Researcher: The target is a bacterial HicB-like antitoxin domain-containing protein.

Its sequence is: MRYAVVIEKAGKGYSGYVPDLPGCVAAGASVEAVKARLAEAIPFHLDGMGKDEAVPVPESVVGWVEI

The starting minibinder is: SRAFERELNMVENSMFFLVKVEGVDGAIELYEGPAQKARSEATRRFYEGLVEILKEYKAAGETEEAREKAREKLRELLKQYQEDLEKEAN

Modelled complex:
């Protein structure tokens, strides 16, 4: 299962969040560092669901439009 | 609803995990990123709300009472966020 992440430049580093998981964020010095930190944060965010529950279904998609 | 309470628990869990590992000021700083840069107004308002909740939590002394108030504010913020997302309807 894959969650879309949004990573944006913030100062000298990067900030990231997970659109389908409100409040799940991370920061780091590089895009890869933020991705790694989000990968660690996602399971911890999901722990708030309680056991025996289905995880939130990823509903975010990424697309490109030619101009 | 039961799904709403689960989502509220997840948001609170993430917020206070960040407070534990980064401190309250670090958590605020992390939330300010999306609050300033997210493309969706609903998302910016949500993360702005998280920043404000943590500022109030800090100002109240980071007590258990302040944490309980933060959860109640999170509840209202999450309700508003879900309504805002529905209005944006992609």
């Amino acid at each position: 299962m894959r969650y879309a992440v949004v990573i944006e430049k913030a100062g000298k580093g990067y900030s990231g969040y997970v659109p389908d998981l409100p409040g799940c964020v991370a920061a780091g010095a590089s895009v890869e560092a933020v991705k790694a930190r989000l990968a660690e944060a996602i399971p911890f965010h999901l722990d708030g669901m309680g056991k025996d529950e289905a995880v939130p279904v990823p509903e975010s998609v990424v697309g490109w439009v030619e101009i | 609803s039961r799904a709403f309470e689960r989502e509220l628990n997840m948001v609170e869990n993430s917020m206070f995990f960040l407070v534990k590992v980064e401190g309250v000021d670090g958590a605020i700083e992390l939330y300010e990123g999306p609050a300033q840069k997210a493309r969706s107004e609903a998302t910016r308002r949500f993360y702005e709300g998280l920043v404000e909740i943590l500022k109030e939590y800090k100002a109240a002394g980071e007590t258990e009472e302040a944490r309980e108030k933060a959860r109640e504010k999170l509840r209202e913020l999450l309700k508003q966020y879900q309504e805002d997302l529905e209005k944006e309807a992609n």

Modeller: Every structure and every change in binding here is predicted, not measured.

Researcher: Will the target be bound less tightly after E7K, in the binder's first helix?

Modeller: No, it is predicted to be bound about as tightly. The starting design has no reliable pose on the target, and the new lysine finds no lasting partner there, which may be why reversing the charge matters so little. The starting design remains the incumbent.

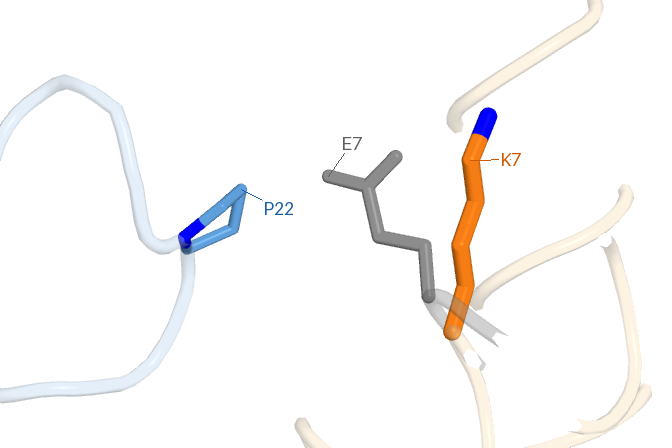
Binder mutation E7K is shown with target P22, with the old side chain gray, the new one orange and target residues blue. Dashes in these pictures mark polar contacts in a single prediction; only those that persist from model to model count as bonds in the text.

Researcher: Do R6Y, N9Y and K37D improve the fit at the interface?

Modeller: No, computed binding is essentially unchanged. On binder helix 1, Y6 rests against target D47 and Y9 against target F44, while D37 on helix 2 only grazes target K9, A10 and G11. Tyrosines offer broad packing surfaces, but the combination brings no net gain and is dropped.

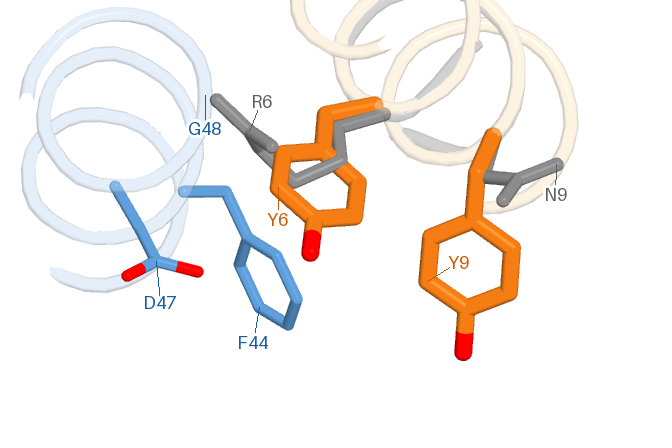
Binder mutations R6Y and N9Y appear with target F44, D47 and G48, the old binder overlaid on the new pose.

Researcher: Is L30F, on helix 2, an improvement or a regression?

Modeller: Neither; it is predicted to perform on par, so leucine stays. The side chain becomes larger and aromatic, but the binder's placement is uncertain with either residue.

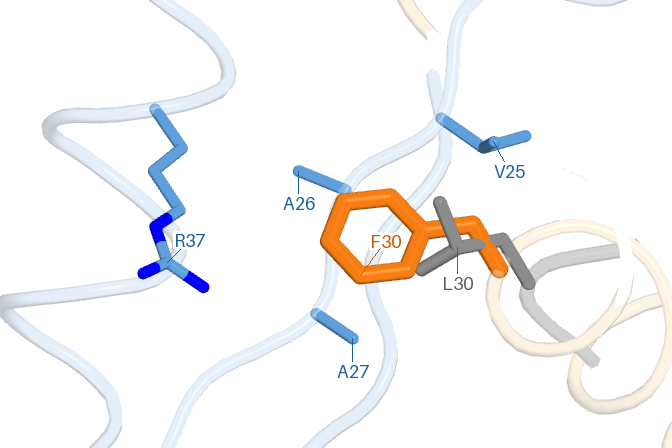
Binder mutation L30F is shown with target V25, A26, A27 and R37.

Researcher: Does the P34W variant still hold onto the target as well as before?

Modeller: Yes, about as well in the predictions. The tryptophan on helix 2 lies across target strand residues E8, S15, G16, Y17 and V25, and hydrogen bonds to S15. That broad footprint yields no advantage, for reasons the contacts don't reveal, and it isn't kept.

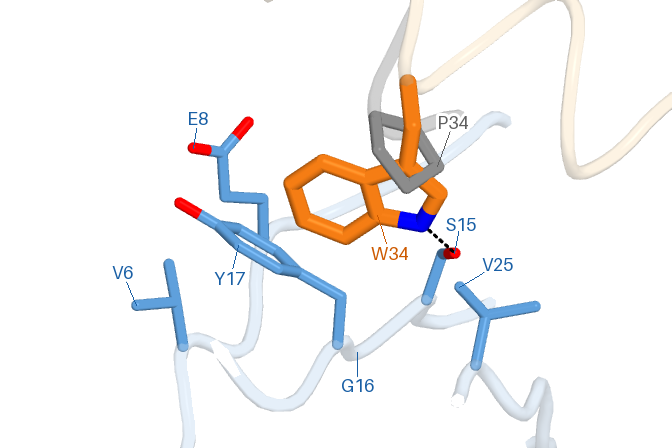
Binder mutation P34W is shown with target E8, S15, G16, Y17 and V25.

Researcher: What do Y47A and Y81L do to binding?

Modeller: Nothing notable; predicted binding holds steady. They remove aromatic rings and hydroxyls from helices 3 and 4, but with no dependable pose before or after, there may be little organized interface to lose. Both tyrosines stay.

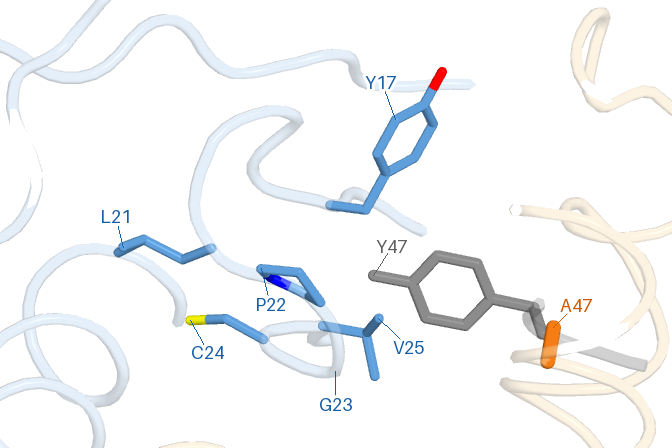
Binder mutation Y47A is shown with target Y17 and L21 through V25.

Researcher: Will the target be bound less tightly after R6K, Y47F and Y81F?

Modeller: Yes, less tightly, according to the predictions. These are conservative mutations, keeping the positive charge and both rings while removing the hydroxyls. Neither design settles into a clear pose, so contacts can't explain the loss. The incumbent stands.

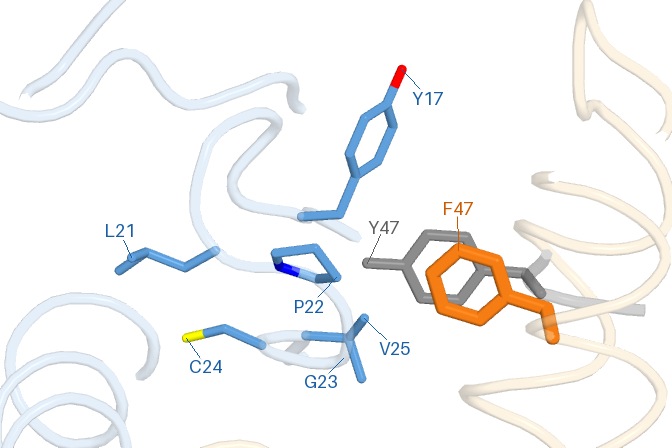
Binder mutation Y47F is shown with target Y17 and L21 through V25.

Researcher: Do M10F, Y47I and L50A improve complementarity with the target?

Modeller: No, modelled binding worsens. Helix 1 trades a flexible methionine for a rigid ring, and helix 3 loses bulk at both positions. With no trustworthy pose, I can't assign blame, and all three are discarded.

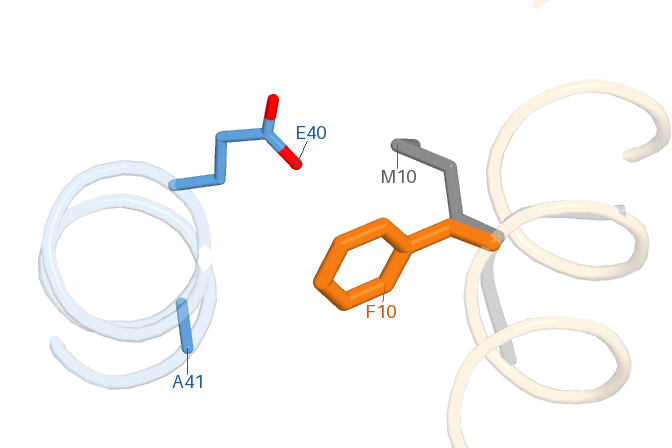
Binder mutation M10F appears with target E40 and A41, the old binder overlaid on the new pose.

Researcher: Is the variant with E7W, M10H and Y31N an improvement or a regression?

Modeller: A predicted regression, so we keep the starting design. It adds a bulky ring at binder position 7, makes position 10 more polar and removes a ring from helix 2. Its placement is unresolved, and so is the cause.

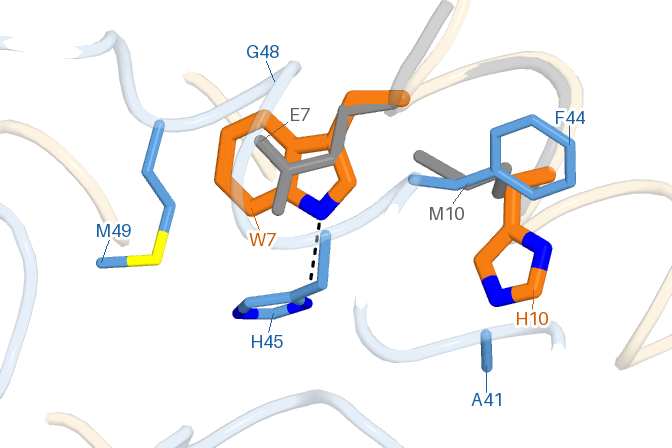
Binder mutations M10H and E7W appear with target F44, H45, G48 and M49, the old binder overlaid on the new pose.

Researcher: With R6S and L30I, does the binder still hold on as well?

Modeller: Yes, and it is predicted to hold on far better. A defined pose emerges where the incumbent has none. Binder S6 hydrogen bonds to E53 in a target loop, and binder I30 sits against target strand residues V25 and A27. A short polar side chain plausibly suits the loop, and a branched aliphatic one suits that small hydrophobic patch. The mutations arrive together, so they share the credit in this new incumbent.

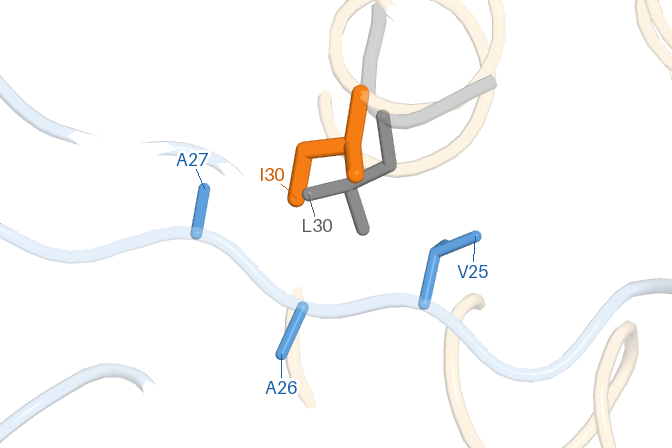
Binder mutation L30I is shown with target V25, A26 and A27.

Researcher: What do N9E and M10T do to binding?

Modeller: They greatly weaken predicted binding, and the pose becomes uncertain. In the incumbent, N9 touches target G48, while M10 nestles among target H45, L46, G48, M49 and P56 and makes a backbone hydrogen bond to H45. Threonine lacks methionine's reach, and glutamate brings a charge to a previously neutral contact. Either could hurt, and neither is kept.

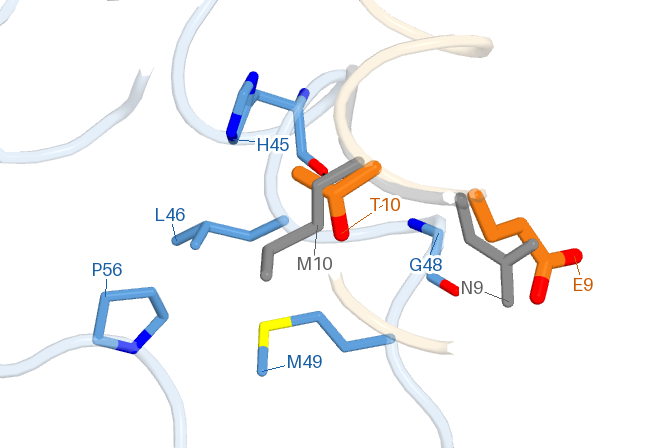
Binder mutations M10T and N9E are shown with target H45, L46, G48, M49 and P56.

Researcher: Will the target be bound less tightly after P34I?

Modeller: No, it is predicted to be bound more tightly. Proline only brushes target V25, whereas isoleucine packs against both Y17 and V25, although binder F17 loses its contact with target E40. Isoleucine probably fills out the hydrophobic patch. Tryptophan also reaches those residues without helping, but it does so in the starting design, so the comparison is imperfect. P34I joins the incumbent.

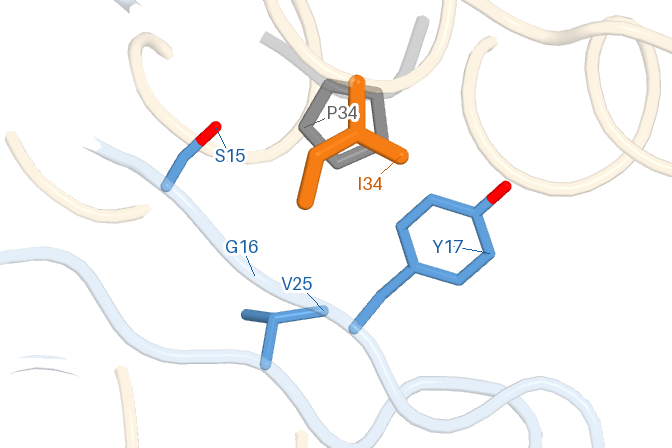
Binder mutation P34I is shown with target S15, G16, Y17 and V25.

Researcher: Does restoring arginine with S6R improve complementarity?

Modeller: No, computed binding worsens. Serine hydrogen bonds to target E53 and the backbone of target G50. Arginine lies along target M49 and E53 and forms a salt bridge with the latter, while binder S14 gains packing against target H45, but the G50 bond disappears. Serine's close fit to the loop seems worth more than the charge pair, so it stays.

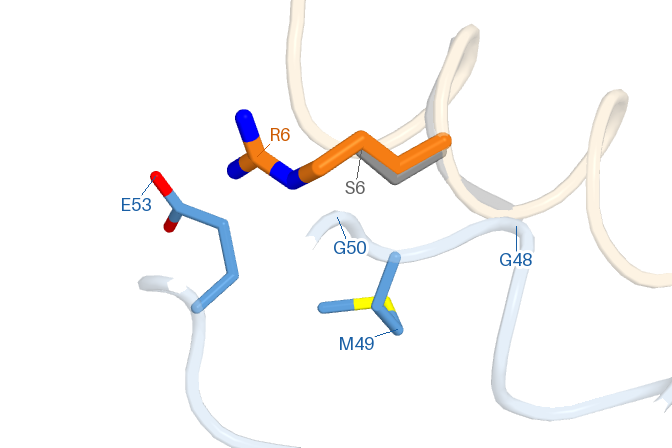
Binder mutation S6R is shown with target G48, M49, G50 and E53.

Researcher: Is S6R combined with F17M and Y31M an improvement or a regression?

Modeller: A large predicted regression, leaving the incumbent in place. Arginine makes the same trade as before. Binder F17 covers target A41 and F44, but methionine retains only F44. Binder Y31 packs against target G23 and V25 and hydrogen bonds to the G23 backbone, whereas methionine merely skims them. Binder S14 also loses contact with target C24. The drop exceeds that of S6R alone, suggesting that one or both rings matter.

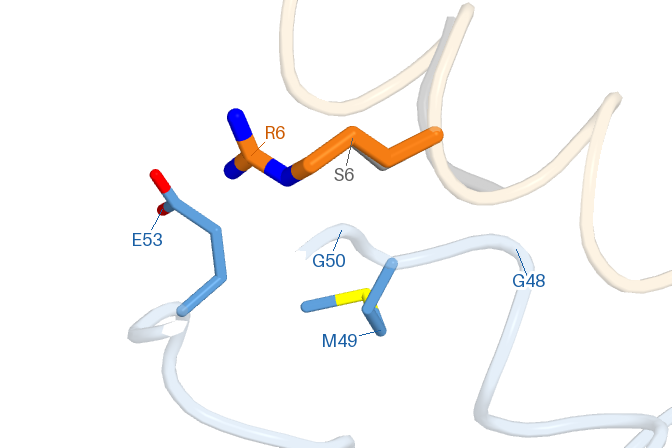
This variant's S6R mutation is shown with target G48, M49, G50 and E53.

Researcher: Does the variant with M10T, F17Y and Y47F hold on as well as the incumbent?

Modeller: No, it is expected to hold on less well, and is set aside. Binder T10 adds a hydrogen bond to target H45 but no longer reaches target L46 or P56. Binder Y17 preserves phenylalanine's contacts. Binder F47 packs against target Y17 and V25 instead of G23 and V25, and without a hydroxyl it loses the bond to the G23 backbone.

Elsewhere, binder S6 and Y31 lose their bonds to the target backbone, and binder S14 leaves target C24. A new salt bridge from binder R2 to target E53 apparently can't offset these scattered losses.

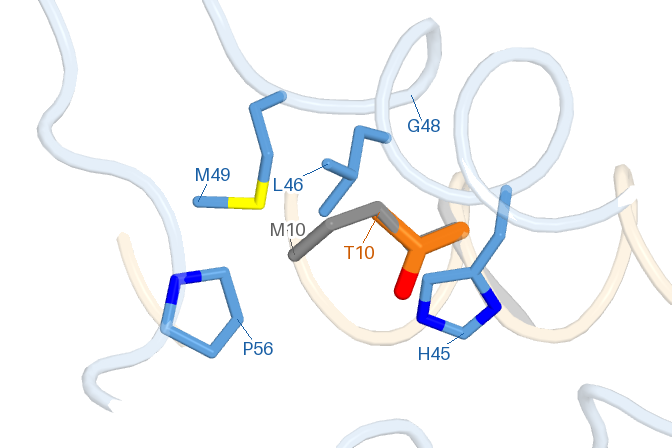
Binder mutation M10T is shown with target H45, L46, G48, M49 and P56.

Researcher: What does M10L alone do to binding?

Modeller: It sharply weakens predicted binding, and no reliable pose remains. Leucine is hydrophobic and similar in size, so this points to shape: methionine's flexible, unbranched chain probably fits among target H45, L46, G48, M49 and P56 in a way a forked one cannot. Methionine stays.

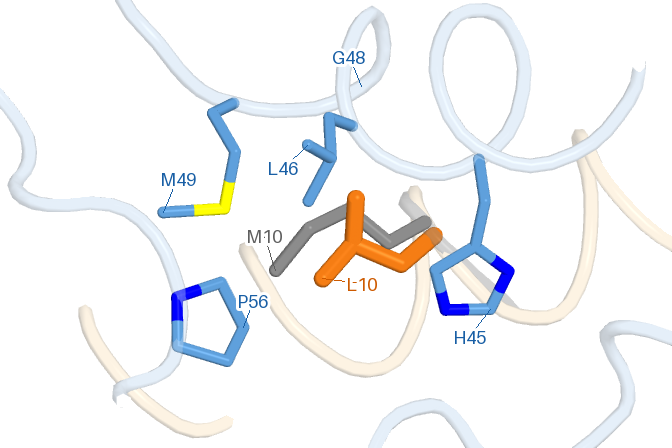
Binder mutation M10L is shown with target H45, L46, G48, M49 and P56.

Researcher: Will the target be bound less tightly after S14N and Y47N?

Modeller: Yes, far less tightly in the predictions, with the pose no longer defined. Binder S14 fits against target G23 and C24 and hydrogen bonds to target H45, so asparagine may crowd it. At binder position 47, asparagine is probably too short to reproduce tyrosine's packing and its bond to the target G23 backbone. The effects can't be separated, and both mutations are dropped.

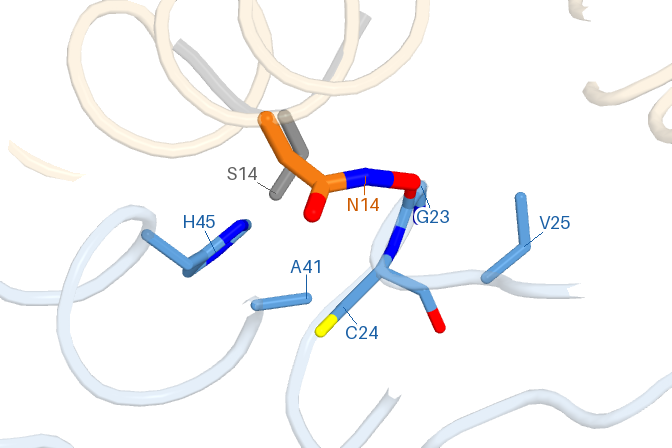
Binder mutation S14N is shown with target G23, C24, V25, A41 and H45.

Researcher: Do M10E, F17V and F46D improve the fit to the target?

Modeller: No, modelled binding becomes much worse and the placement uncertain. Charges replace binder M10, in its largely nonpolar niche, and binder F46, which rests on target P22. Valine also shortens the side chain covering target A41 and F44. Lost hydrophobic packing is a likely cause, though no single mutation is isolated. The incumbent holds.

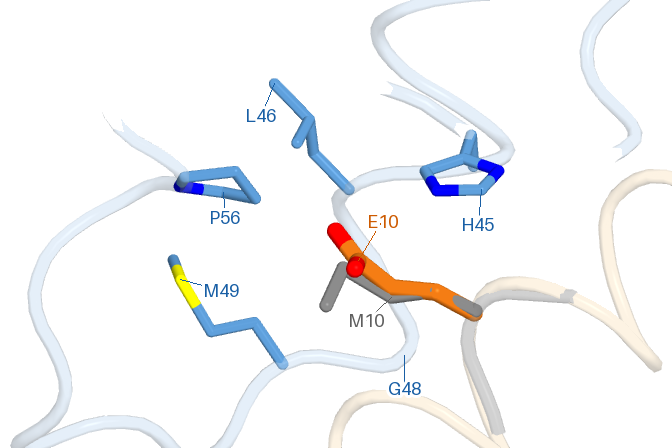
Binder mutation M10E appears with target H45, L46, G48, M49 and P56, the variant overlaid on the earlier design's pose.

Researcher: Is the variant with K37R, T43D and L50N an improvement or a regression?

Modeller: A predicted improvement, and it becomes the incumbent. Binder K37 touches target E8 and hydrogen bonds to the backbone of target K9. Arginine keeps the packing and swaps that bond for a salt bridge to target E8 and a hydrogen bond to target S15, as its guanidinium group can engage several partners.

On helix 3, position 43 has no persistent target contact either way, and L50N gives up a faint touch on target G23. Binder F17 gains target E40 and binder F46 gains target G23, while binder S14 and Y31 stop packing against target C24 and G23, respectively. Arginine is a tempting explanation, but the credit belongs to the set.

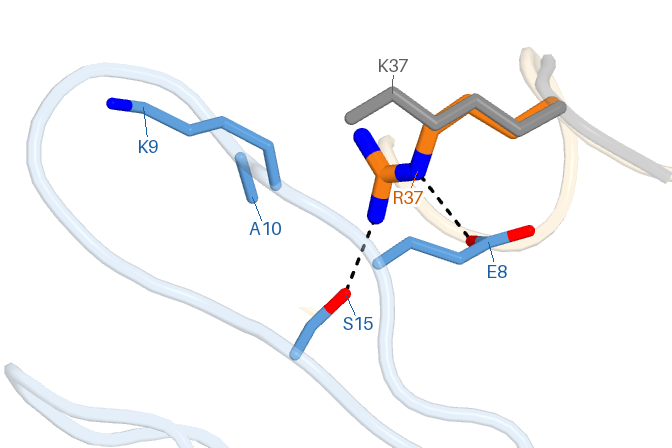
Binder mutation K37R is shown with target E8, K9, A10 and S15.

Researcher: Does the R39K variant still hold onto the target as well as before?

Modeller: Yes, predicted binding is about the same, so the incumbent is retained. R39, in a binder loop, forms a salt bridge with target E8, while lysine makes no sustained contact. That bridge appears dispensable, perhaps because binder R37 already pairs with the same glutamate.

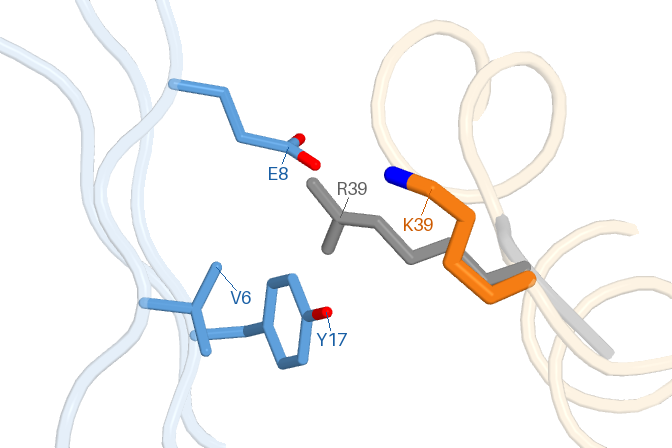
Binder mutation R39K is shown with target V6, E8 and Y17.

Researcher: Which design is best overall?

Modeller: The one carrying R6S, L30I, P34I, K37R, T43D and L50N. It is predicted to bind far better than the start, with a confidently modelled interface.

Its sequence is: SRAFESELNMVENSMFFLVKVEGVDGAIEIYEGIAQRARSEADRRFYEGNVEILKEYKAAGETEEAREKAREKLRELLKQYQEDLEKEAN

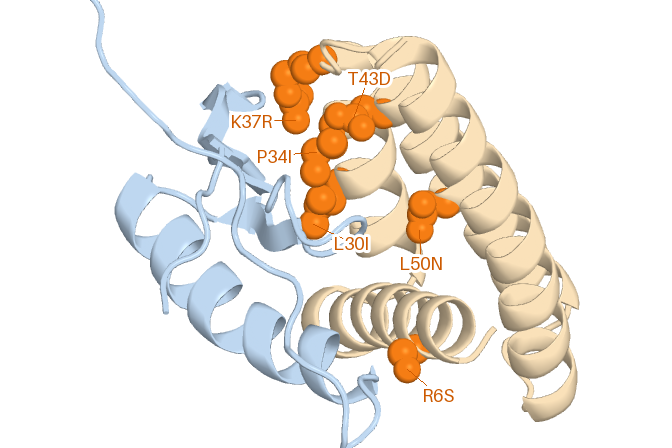
The final complex shows the target in pale blue and the binder in pale orange, with side chains that differ from the start as orange spheres.

Researcher: What does this target want from a binder?

Modeller: On binder helix 1, the predictions favor methionine at position 10, against target H45, L46, G48 and P56, and a small hydrogen-bonding serine at 6, facing target G50 and E53. Single mutations support both. Binder S14, bonded to target H45, and binder F17, lying on target E40, A41 and F44, have support only from combined changes.

They also favor a hydrophobic cluster around target V25, supplied by binder L18, I30, Y31, I34 and Y47, with the clearest evidence for isoleucine at 34. The rings of binder F46 and Y81 cover target P22, and binder Y47 bonds to the target G23 backbone. Arginine at binder position 37 appears to suit target E8 and S15, while the salt bridge from 39 seems optional.

The predictions argue against branched replacements at binder position 10, arginine at 6, and combinations that trade interface rings for smaller or charged side chains. An added salt bridge or a broader footprint is not enough by itself; shape and well-placed hydrogen bonds appear to count for more.